Designing an antibody against a DUF4345 domain-containing protein

A loop rich in glycine and arginine poses an awkward chemical problem. Glycine offers no side chain to grip, while arginine is long, flexible and costly to pull out of water. Such a loop, together with parts of the nearby helices, forms the site considered here on a DUF4345 domain-containing protein from Actinomycetes. Every structure and every effect on binding described below is computed rather than measured.

The target sequence is: MTSNERALVATLAALGALPVASGLRGIMAGPSAVPGGSTANASVDSEYRFVNTFWLAAGMGLWWSLLAPAERATTTRSVLALAGAGGVPRLLSWRSTGRPHPVFQAATVLELVGMPATLAWHNSVFPVGGRRLRSR

The starting antibody Fv is: VH: EVQLVESGGGLVQPGGSLRLSCAASGFTFNVYNMNWVRQAPGKGLEWVGQIESKKNSYTTHYAESVKGRFTISRDDSKNSLYLQMNSLKTEDTAVYYCARVHYTDGSLDYWGQGTTVTVSS VL: DIVMTQTPLSLSVTPGQPASISCKSSQSLLDSDGDNGLNWVLQKPGQSPQRLIFEASNRASGVPDRFSGSGSGTDFTLKISRVEAEDVGVYYCMQYYANPTFGQGTKLEIK

Predicted structure:
Amino acid sequence: MTSNERALVATLAALGALPVASGLRGIMAGPSAVPGGSTANASVDSEYRFVNTFWLAAGMGLWWSLLAPAERATTTRSVLALAGAGGVPRLLSWRSTGRPHPVFQAATVLELVGMPATLAWHNSVFPVGGRRLRSR
Amino acid sequence: EVQLVESGGGLVQPGGSLRLSCAASGFTFNVYNMNWVRQAPGKGLEWVGQIESKKNSYTTHYAESVKGRFTISRDDSKNSLYLQMNSLKTEDTAVYYCARVHYTDGSLDYWGQGTTVTVSS
Amino acid sequence: DIVMTQTPLSLSVTPGQPASISCKSSQSLLDSDGDNGLNWVLQKPGQSPQRLIFEASNRASGVPDRFSGSGSGTDFTLKISRVEAEDVGVYYCMQYYANPTFGQGTKLEIK
Repeated sequence: MTSNERALVATLAALGALPVASGLRGIMAGPSAVPGGSTANASVDSEYRFVNTFWLAAGMGLWWSLLAPAERATTTRSVLALAGAGGVPRLLSWRSTGRPHPVFQAATVLELVGMPATLAWHNSVFPVGGRRLRSR
Repeated sequence: EVQLVESGGGLVQPGGSLRLSCAASGFTFNVYNMNWVRQAPGKGLEWVGQIESKKNSYTTHYAESVKGRFTISRDDSKNSLYLQMNSLKTEDTAVYYCARVHYTDGSLDYWGQGTTVTVSS
Repeated sequence: DIVMTQTPLSLSVTPGQPASISCKSSQSLLDSDGDNGLNWVLQKPGQSPQRLIFEASNRASGVPDRFSGSGSGTDFTLKISRVEAEDVGVYYCMQYYANPTFGQGTKLEIK
């Protein structure tokens, strides 16, 4: 692998740690452990833990895709795209309920700016269909 | 372990036809572009052509020396690459190699053992 | 087609001494991403070709660090810092900027 490929794969591996760690924490500790959070009723607690199962799976899916980065590039892109799309609900919450804890402000930026930038970088390293010959 | 095994070589008269096969194993065949390269006896390497991956719609490219006479195809369900050679000439006598194109850099990263084609009267 | 010219075509080297092979292309192999579509390939006696160097300067997995590639655009060089008996064979440069073409090959022998 070139140094650019190694840097990208290392960055994606590090990015995967966020959903794995926060997903697991959300499943096991629930919404009361959320920065800036408070106790939630039983319905919200139940839903929060359930949704974090999918977040944990996304992080693990990202790591799985990195075991064969070229062959599993579609999975990598799908996880990055879904994480980026998640920034939109964060903006809806920000507008509806006010400014969240700084951790979630940073997450919004990472998702709305960082994920598209990482997708562009990924496409430059792992183009769809593999490296092609220059036309004549 | 990545393996490429060519077969189907033999003796054929000028104007005849021959079909070569390359069996691939140890990697996800359908995501890789694949090449044919030949080597005439005592000579250097000569590129024959490429077939692109499924996501690139199996686009083919040929060297001018074989264009119109040779056809590259693949069957991803059988992990197999094919070279149909028609209107064979004596200058087509060579060892034929299949080779895999590296996904990110585009170089030829794995080569088969080769199969020998002899075009002689 | 892009013509690849190798020099020398034959090289005889004392074990432990360095060797250098030149490859020149008829047009630039440098793409818009800053990569050179230049591959070095070794064919040992009785064997299939094997990849040594890709993108002009990157060693393939398992290639000893005594092999190094350099150059950009139209002029490329393969160097072996200390030739060993196992290094005998024919060395080809290949461009994959466009439809691939090979140099004539450089036969490396041990003195």

Antibody residues are marked VH or VL, and each chain is numbered sequentially, without a standard antibody scheme. A script chooses the substitutions, and each trial is built on and compared with the baseline, meaning the best design so far.

Trial 1 changes Y to R at position 103 and G to K at position 106 of VH. The tyrosine lies against target A70, F126, G129 and G130 and hydrogen-bonds to the backbone of P127 and R131, while the glycine just grazes R131. How do positive charges fare here?

Prediction: The pair is predicted to destabilize the complex severely, leaving no reliable binding pose. Losing a well-packed ring and adding charge near target arginines are both plausible causes.

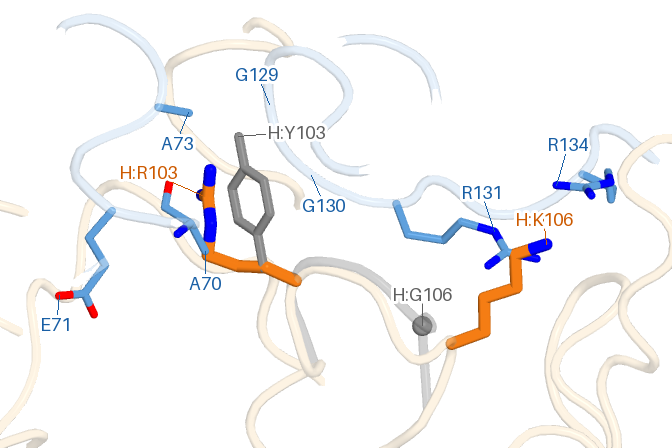
VH Y to R at position 103 and G to K at position 106 are overlaid on the baseline pose, with old side chains gray, new ones orange and target residues, including A70, G129 and R131, blue. Each close-up shows one of several predicted models, with close polar atoms joined by dashes; the text counts only contacts that most of the models share.

Trial 2 changes Y to D at position 32 of VH, where the tyrosine rests against target E71 and hydrogen-bonds to it. What does aspartate do in its place?

Prediction: Strong destabilization is predicted, and the antibody cannot be placed with confidence. Aspartate lacks the ring and reach that probably suit this contact, and its charge may also repel the glutamate.

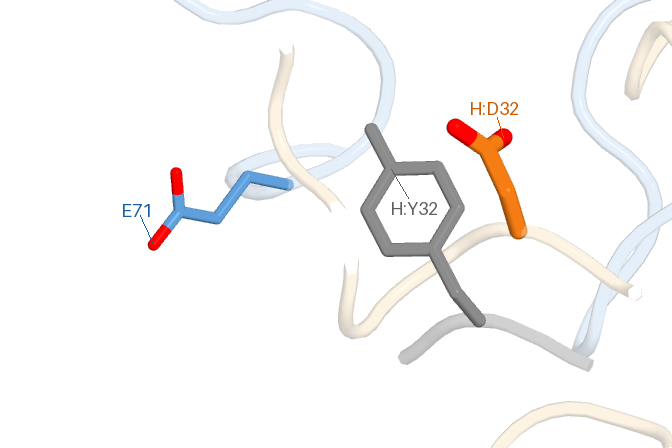
VH Y to D at position 32 is shown with target E71.

Trial 3 changes E to L at position 52 and D to Y at position 105 of VH. The glutamate forms a salt bridge with target R132, and the aspartate only brushes R131. What follows when both acids become neutral?

Prediction: Together they are predicted to destabilize the complex greatly, with no dependable pose. The lost salt bridge is a natural suspect, although the bulky new tyrosine could also contribute.

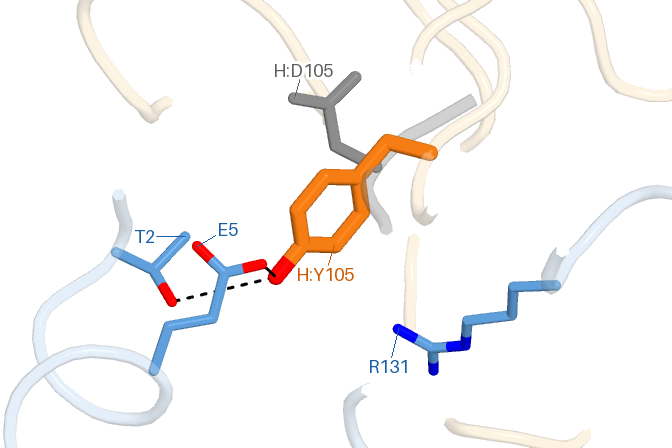
VH D to Y at position 105 is shown with target T2, E5 and R131.

Trial 4 changes E to D at position 52 and T to M at position 104 of VH. The glutamate pairs with target R132, while the threonine hydrogen-bonds to target E5, touches F126 and bonds to R131 through its backbone. How do a shorter acid and a longer nonpolar side chain compare?

Prediction: The complex is predicted to be far less stable, and its pose is uncertain. Aspartate may fall short of the arginine, or methionine may crowd its neighbours, but the trial cannot separate these effects.

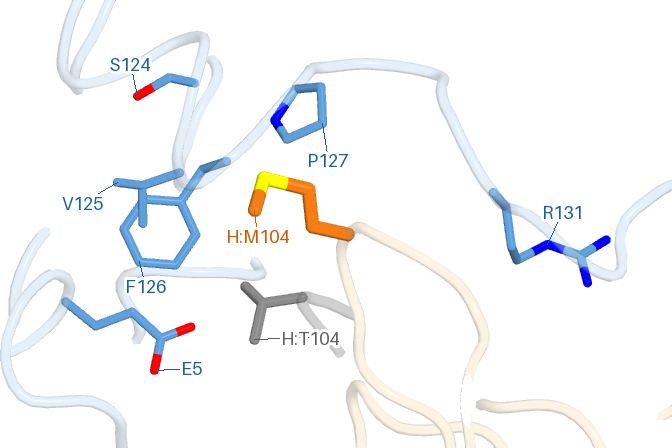
VH T to M at position 104 appears among target residues including E5, V125 and F126.

Trial 5 changes N to A at position 33 and N to Y at position 56 of VH. These asparagines hydrogen-bond to the target backbone at R131 and G129 respectively, and the second also leans on G129 and R132. What is the effect of replacing both?

Prediction: A large destabilization is predicted, with no trustworthy pose. Amides are well suited to holding exposed backbone, so their loss may matter, as may the size of the tyrosine.

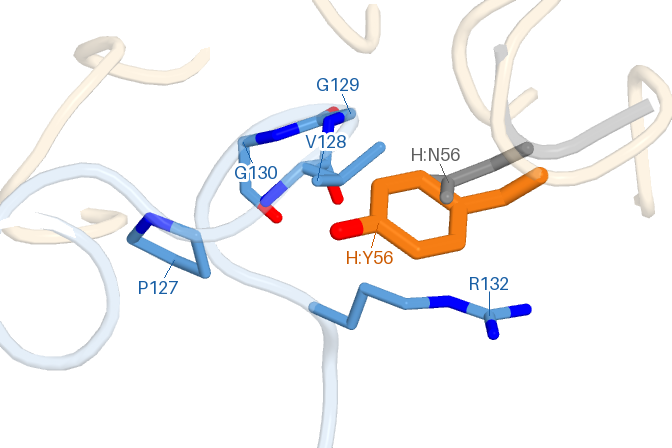
VH N to Y at position 56 is overlaid on the baseline pose near target V128, G129 and R132.

Trial 6 changes Q to Y at position 50 of VH, which sits against target L133. How does a ring fare beside that leucine?

Prediction: It is predicted to destabilize the complex, so the starting design remains the baseline. The tyrosine keeps the leucine contact and adds a hydrogen bond to the backbone of target R131, so the contacts do not explain the result.

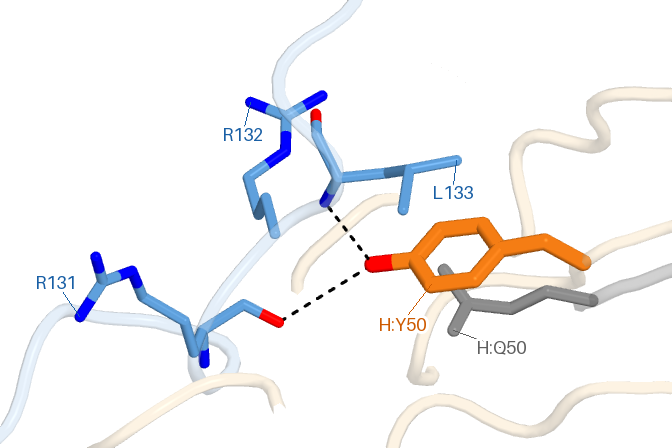
VH Q to Y at position 50 is shown with target R131, R132 and L133.

Trial 7 changes N to D at position 33 of VH and E to A at position 55 of VL. The asparagine hydrogen-bonds to the backbone of target R131, and the glutamate hardly reaches target T2. What comes of adding one acid and removing another?

Prediction: The pair is predicted to stabilize the complex, and both substitutions enter the baseline. VH D33 only skims target G129 and R131, and VL A55 has no lasting contact. Elsewhere, VH Q50 gains a hydrogen bond and VH E52 a salt bridge to target R136, while VH N56 bonds to target R132. VH Q50 and H61 release target L133, and VH S53 loses its bond to target G129. A more negative pocket may favor this rearrangement around the arginines, though neither substitution is tested alone here.

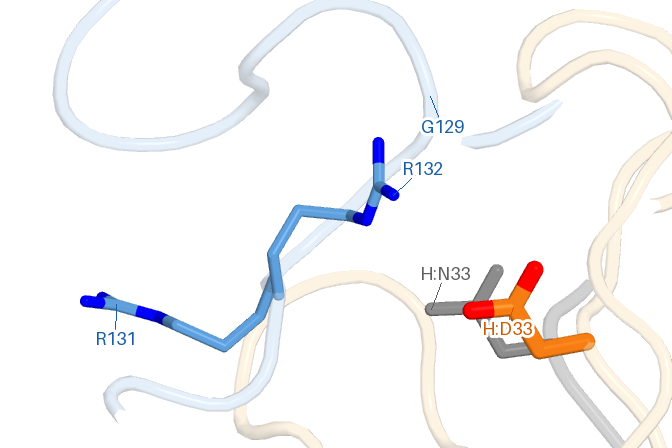
VH N to D at position 33 is shown with target G129, R131 and R132.

Trial 8 changes G to W at position 106 of VH, which makes only glancing contact with target R131. What does a large aromatic side chain do here?

Prediction: Tryptophan is predicted to destabilize the complex sharply, and no convincing pose emerges. There may be little room, or CDR-H3 may need a backbone shape that glycine adopts most easily.

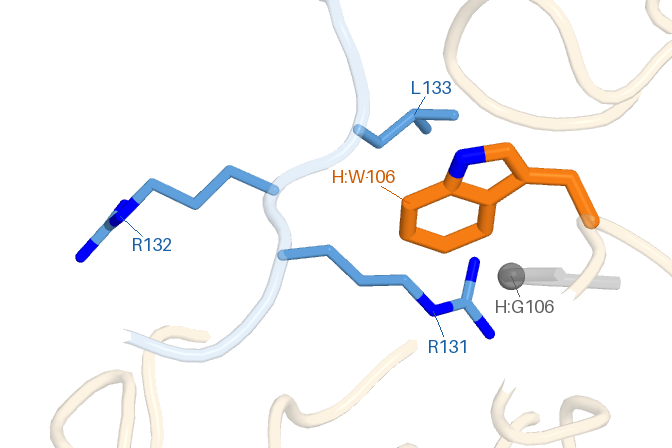
VH G to W at position 106 is shown with target R131, R132 and L133.

Trial 9 changes Y to N at position 32 of VH, replacing the ring that contacts and hydrogen-bonds to target E71. How does a neutral amide compare?

Prediction: It is predicted to destabilize the complex greatly, leaving the pose unresolved. Since asparagine fares badly just as aspartate does, the missing ring and reach are a likelier explanation than charge repulsion alone.

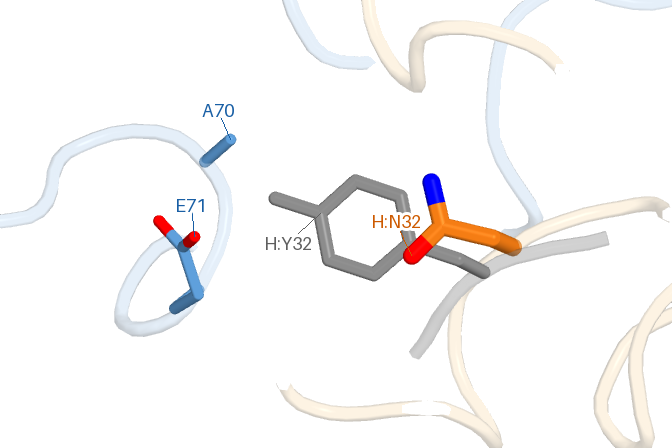
VH Y to N at position 32 is shown with target A70 and E71.

Trial 10 changes G to E at position 106 of VH, at the edge of target R131. What happens with an acid near that arginine?

Prediction: Severe destabilization is predicted, without a reliable pose. Lysine (in a pair), tryptophan and glutamate all fare poorly here, which suggests a constraint of space or backbone shape.

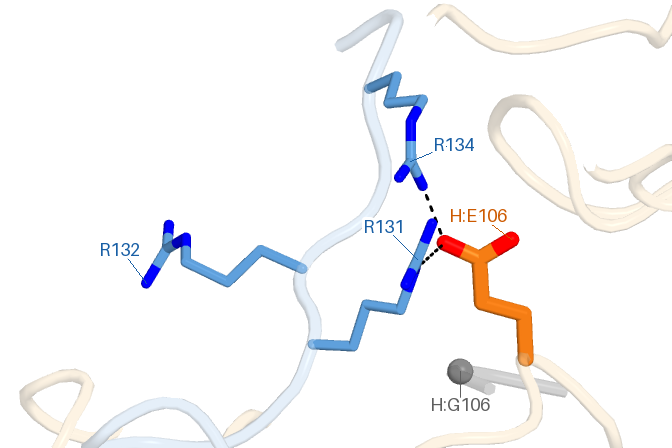
VH G to E at position 106 is shown with target R131, R132 and R134.

Trial 11 changes H to S at position 102 of VH, a CDR-H3 residue with no persistent target contact. Does a smaller side chain matter?

Prediction: Serine is predicted to stabilize the complex and is carried forward. It makes no steady contact either, but VL S32 gains a hydrogen bond to target R134, while VH Y103 loses one to the backbone of target G130. The effect is presumably indirect, perhaps through how CDR-H3 settles.

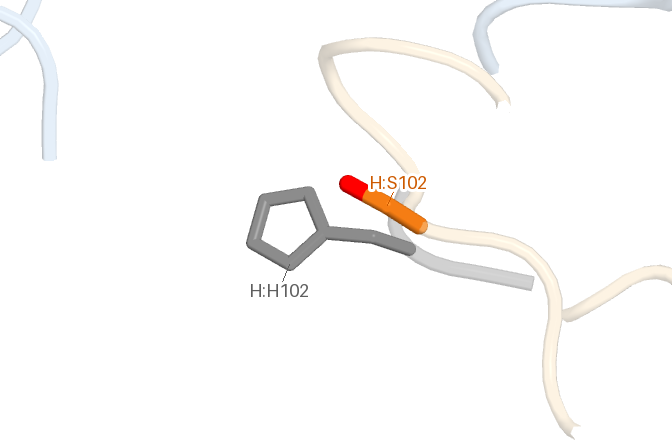
VH H to S at position 102 is shown, with no target residue near enough to draw.

Trial 12 changes A to E at position 55 of VL, where the alanine has no regular contact with the target. What does restoring the starting residue do?

Prediction: The reversal is predicted to stabilize the complex and joins the baseline. The glutamate finds no steady partner, but VH D33 now forms a salt bridge with target R132, which stops resting against VH N56. Long-range attraction to the positive loop may help. The result also suggests that VH D33 accounts for the gain in trial 7.

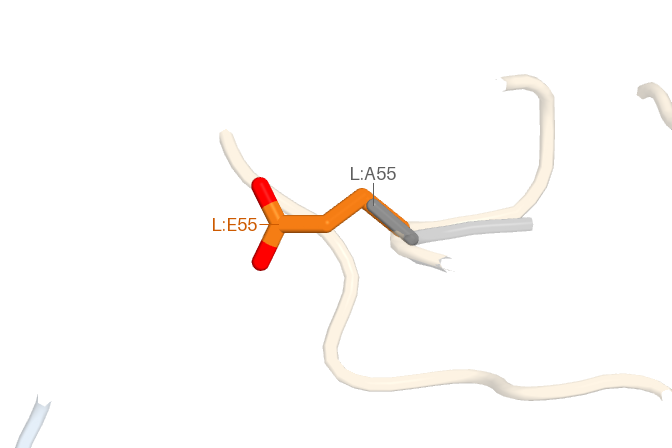
VL A to E at position 55 is shown, with no target residue within drawing range.

Trial 13 changes F to V at position 27 of VH and Y to L at position 97 of VL. The phenylalanine grazes target E71, while the tyrosine lies along target R134 and S135, pairing backbone to backbone with both. How do branched side chains compare with these rings?

Prediction: The combination is predicted to destabilize the complex. VH V27 still grazes target E71, and VL L97 contacts target L133 and S135 without the backbone bonds. VL D31 and Y96 pick up target L133, but the salt bridges from VL D31 to target R134 and VH E52 to target R136 disappear. Nonpolar packing seems a poor exchange for these polar contacts, though neither substitution can be blamed alone.

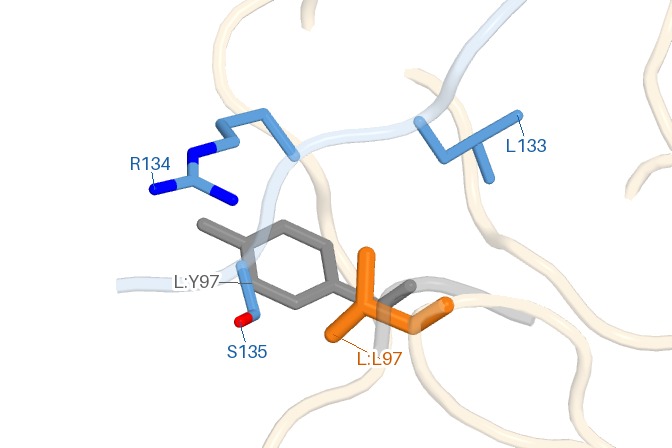
VL Y to L at position 97 is shown with target L133, R134 and S135.

Trial 14 changes S to A at position 57 of VH, which has no sustained target contact. Does its hydroxyl matter?

Prediction: Predicted stability is essentially unchanged, and the baseline keeps serine. Alanine also stays out of contact, so the hydroxyl appears dispensable.

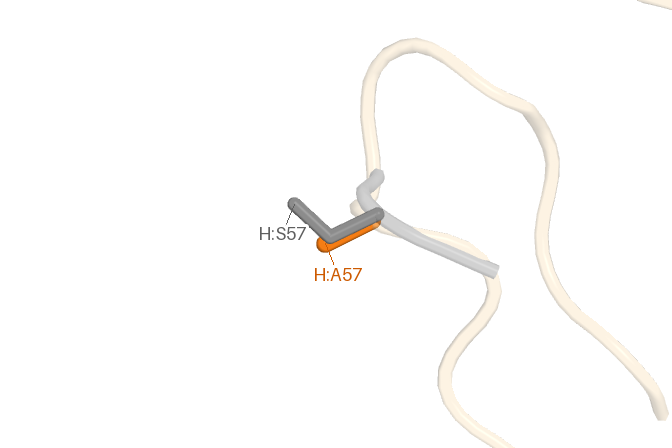
VH S to A at position 57 is shown, with no target residue close enough to include.

Trial 15 changes N to S at position 30 of VH, a CDR-H1 residue without a steady target partner. What does shortening it do?

Prediction: The complex is predicted to be about as stable as before, and the asparagine stays. Neither residue engages the target, which probably explains the tolerance.

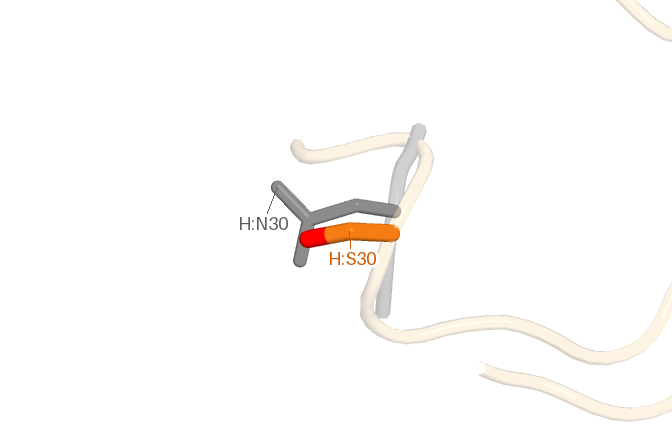
VH N to S at position 30 is shown, with the target too distant to draw.

Trial 16 changes Y to H at position 32 and K to E at position 55 of VH. The tyrosine holds target E71, while the lysine hydrogen-bonds to target T74 and sits near the like-charged R77. How do a smaller ring and a reversed charge combine?

Prediction: They are predicted to destabilize the complex strongly. VH E55 forms a salt bridge with target R77, touches V128 and G129 and bonds to the G129 backbone, but VH H32 scarcely reaches target E71. VH N56 regains contact with target R132, while VH D33, Y103 and T104 lose links to target R132, G129 and V125 respectively. Losing the tyrosine fits the earlier results at position 32, although the charge reversal may share responsibility.

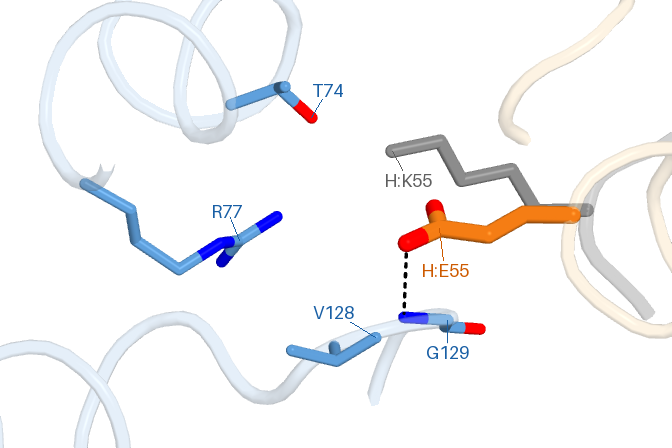
VH K to E at position 55 is shown with target T74, R77, V128 and G129.

Trial 17 changes T to N at position 104 of VH. In this baseline the threonine nestles against target V125 and F126, and its backbone bonds to R131. How does a more polar side chain fare?

Prediction: Asparagine is predicted to destabilize the complex and is not kept. It retains the contacts with target F126 and R131 and adds a hydrogen bond to E5, but loses V125. Threonine's compact, branched shape probably fits better, which is also consistent with the methionine in trial 4.

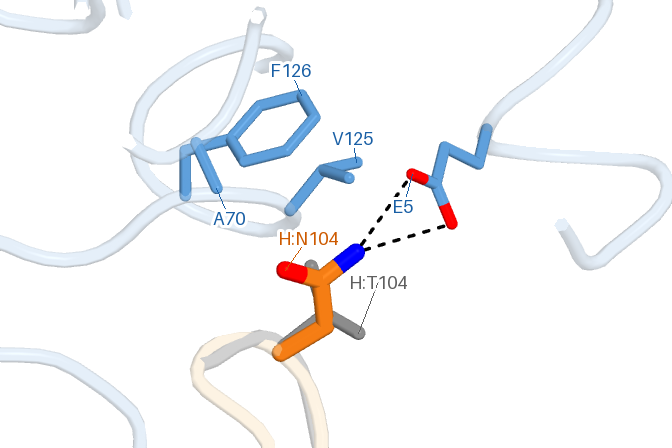
VH T to N at position 104 is shown with target E5, A70, V125 and F126.

The best design overall comes from trial 12. It differs from the start by N to D at position 33 and H to S at position 102, both in VH, and is predicted to form a far more stable complex, with a confidently modelled interface.

Its sequence is: VH: EVQLVESGGGLVQPGGSLRLSCAASGFTFNVYDMNWVRQAPGKGLEWVGQIESKKNSYTTHYAESVKGRFTISRDDSKNSLYLQMNSLKTEDTAVYYCARVSYTDGSLDYWGQGTTVTVSS VL: DIVMTQTPLSLSVTPGQPASISCKSSQSLLDSDGDNGLNWVLQKPGQSPQRLIFEASNRASGVPDRFSGSGSGTDFTLKISRVEAEDVGVYYCMQYYANPTFGQGTKLEIK

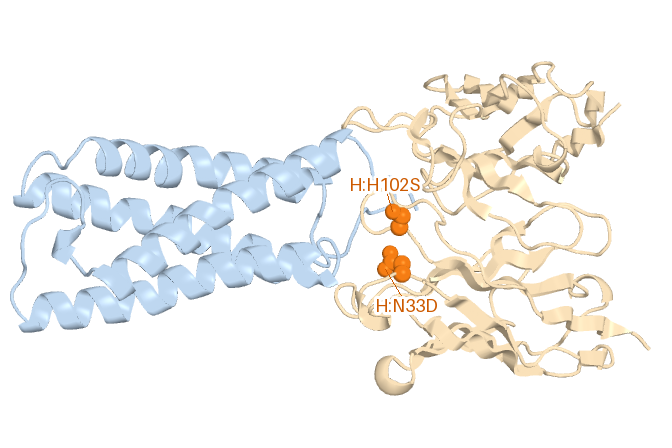
The whole final complex is shown with the target pale blue, the antibody pale orange and the side chains that differ from the start as orange spheres.

For this target, the predictions favor well-placed acids facing the arginines: VH D33 and E52 for target R132, VH E52 also for R136, and VL D31 and D33 around target R131 and R134. They favor tyrosine at VH 32 against target E71, which VH T28 also holds. VH Y103 and VL Y97 lie along the target loop and bond to its backbone, and both look worth keeping, though each is replaced only as part of a pair. Within CDR-H3, the preference is for compact residues around that tyrosine, with serine at VH 102, threonine at VH 104 and glycine at VH 106.

The predictions argue against shrinking VH Y32, putting tyrosine at VH 50, or adding a large or charged side chain at VH 106. They also discourage judging a substitution by one attractive contact, since several variants gain a hydrogen bond or salt bridge and are still predicted to destabilize the complex.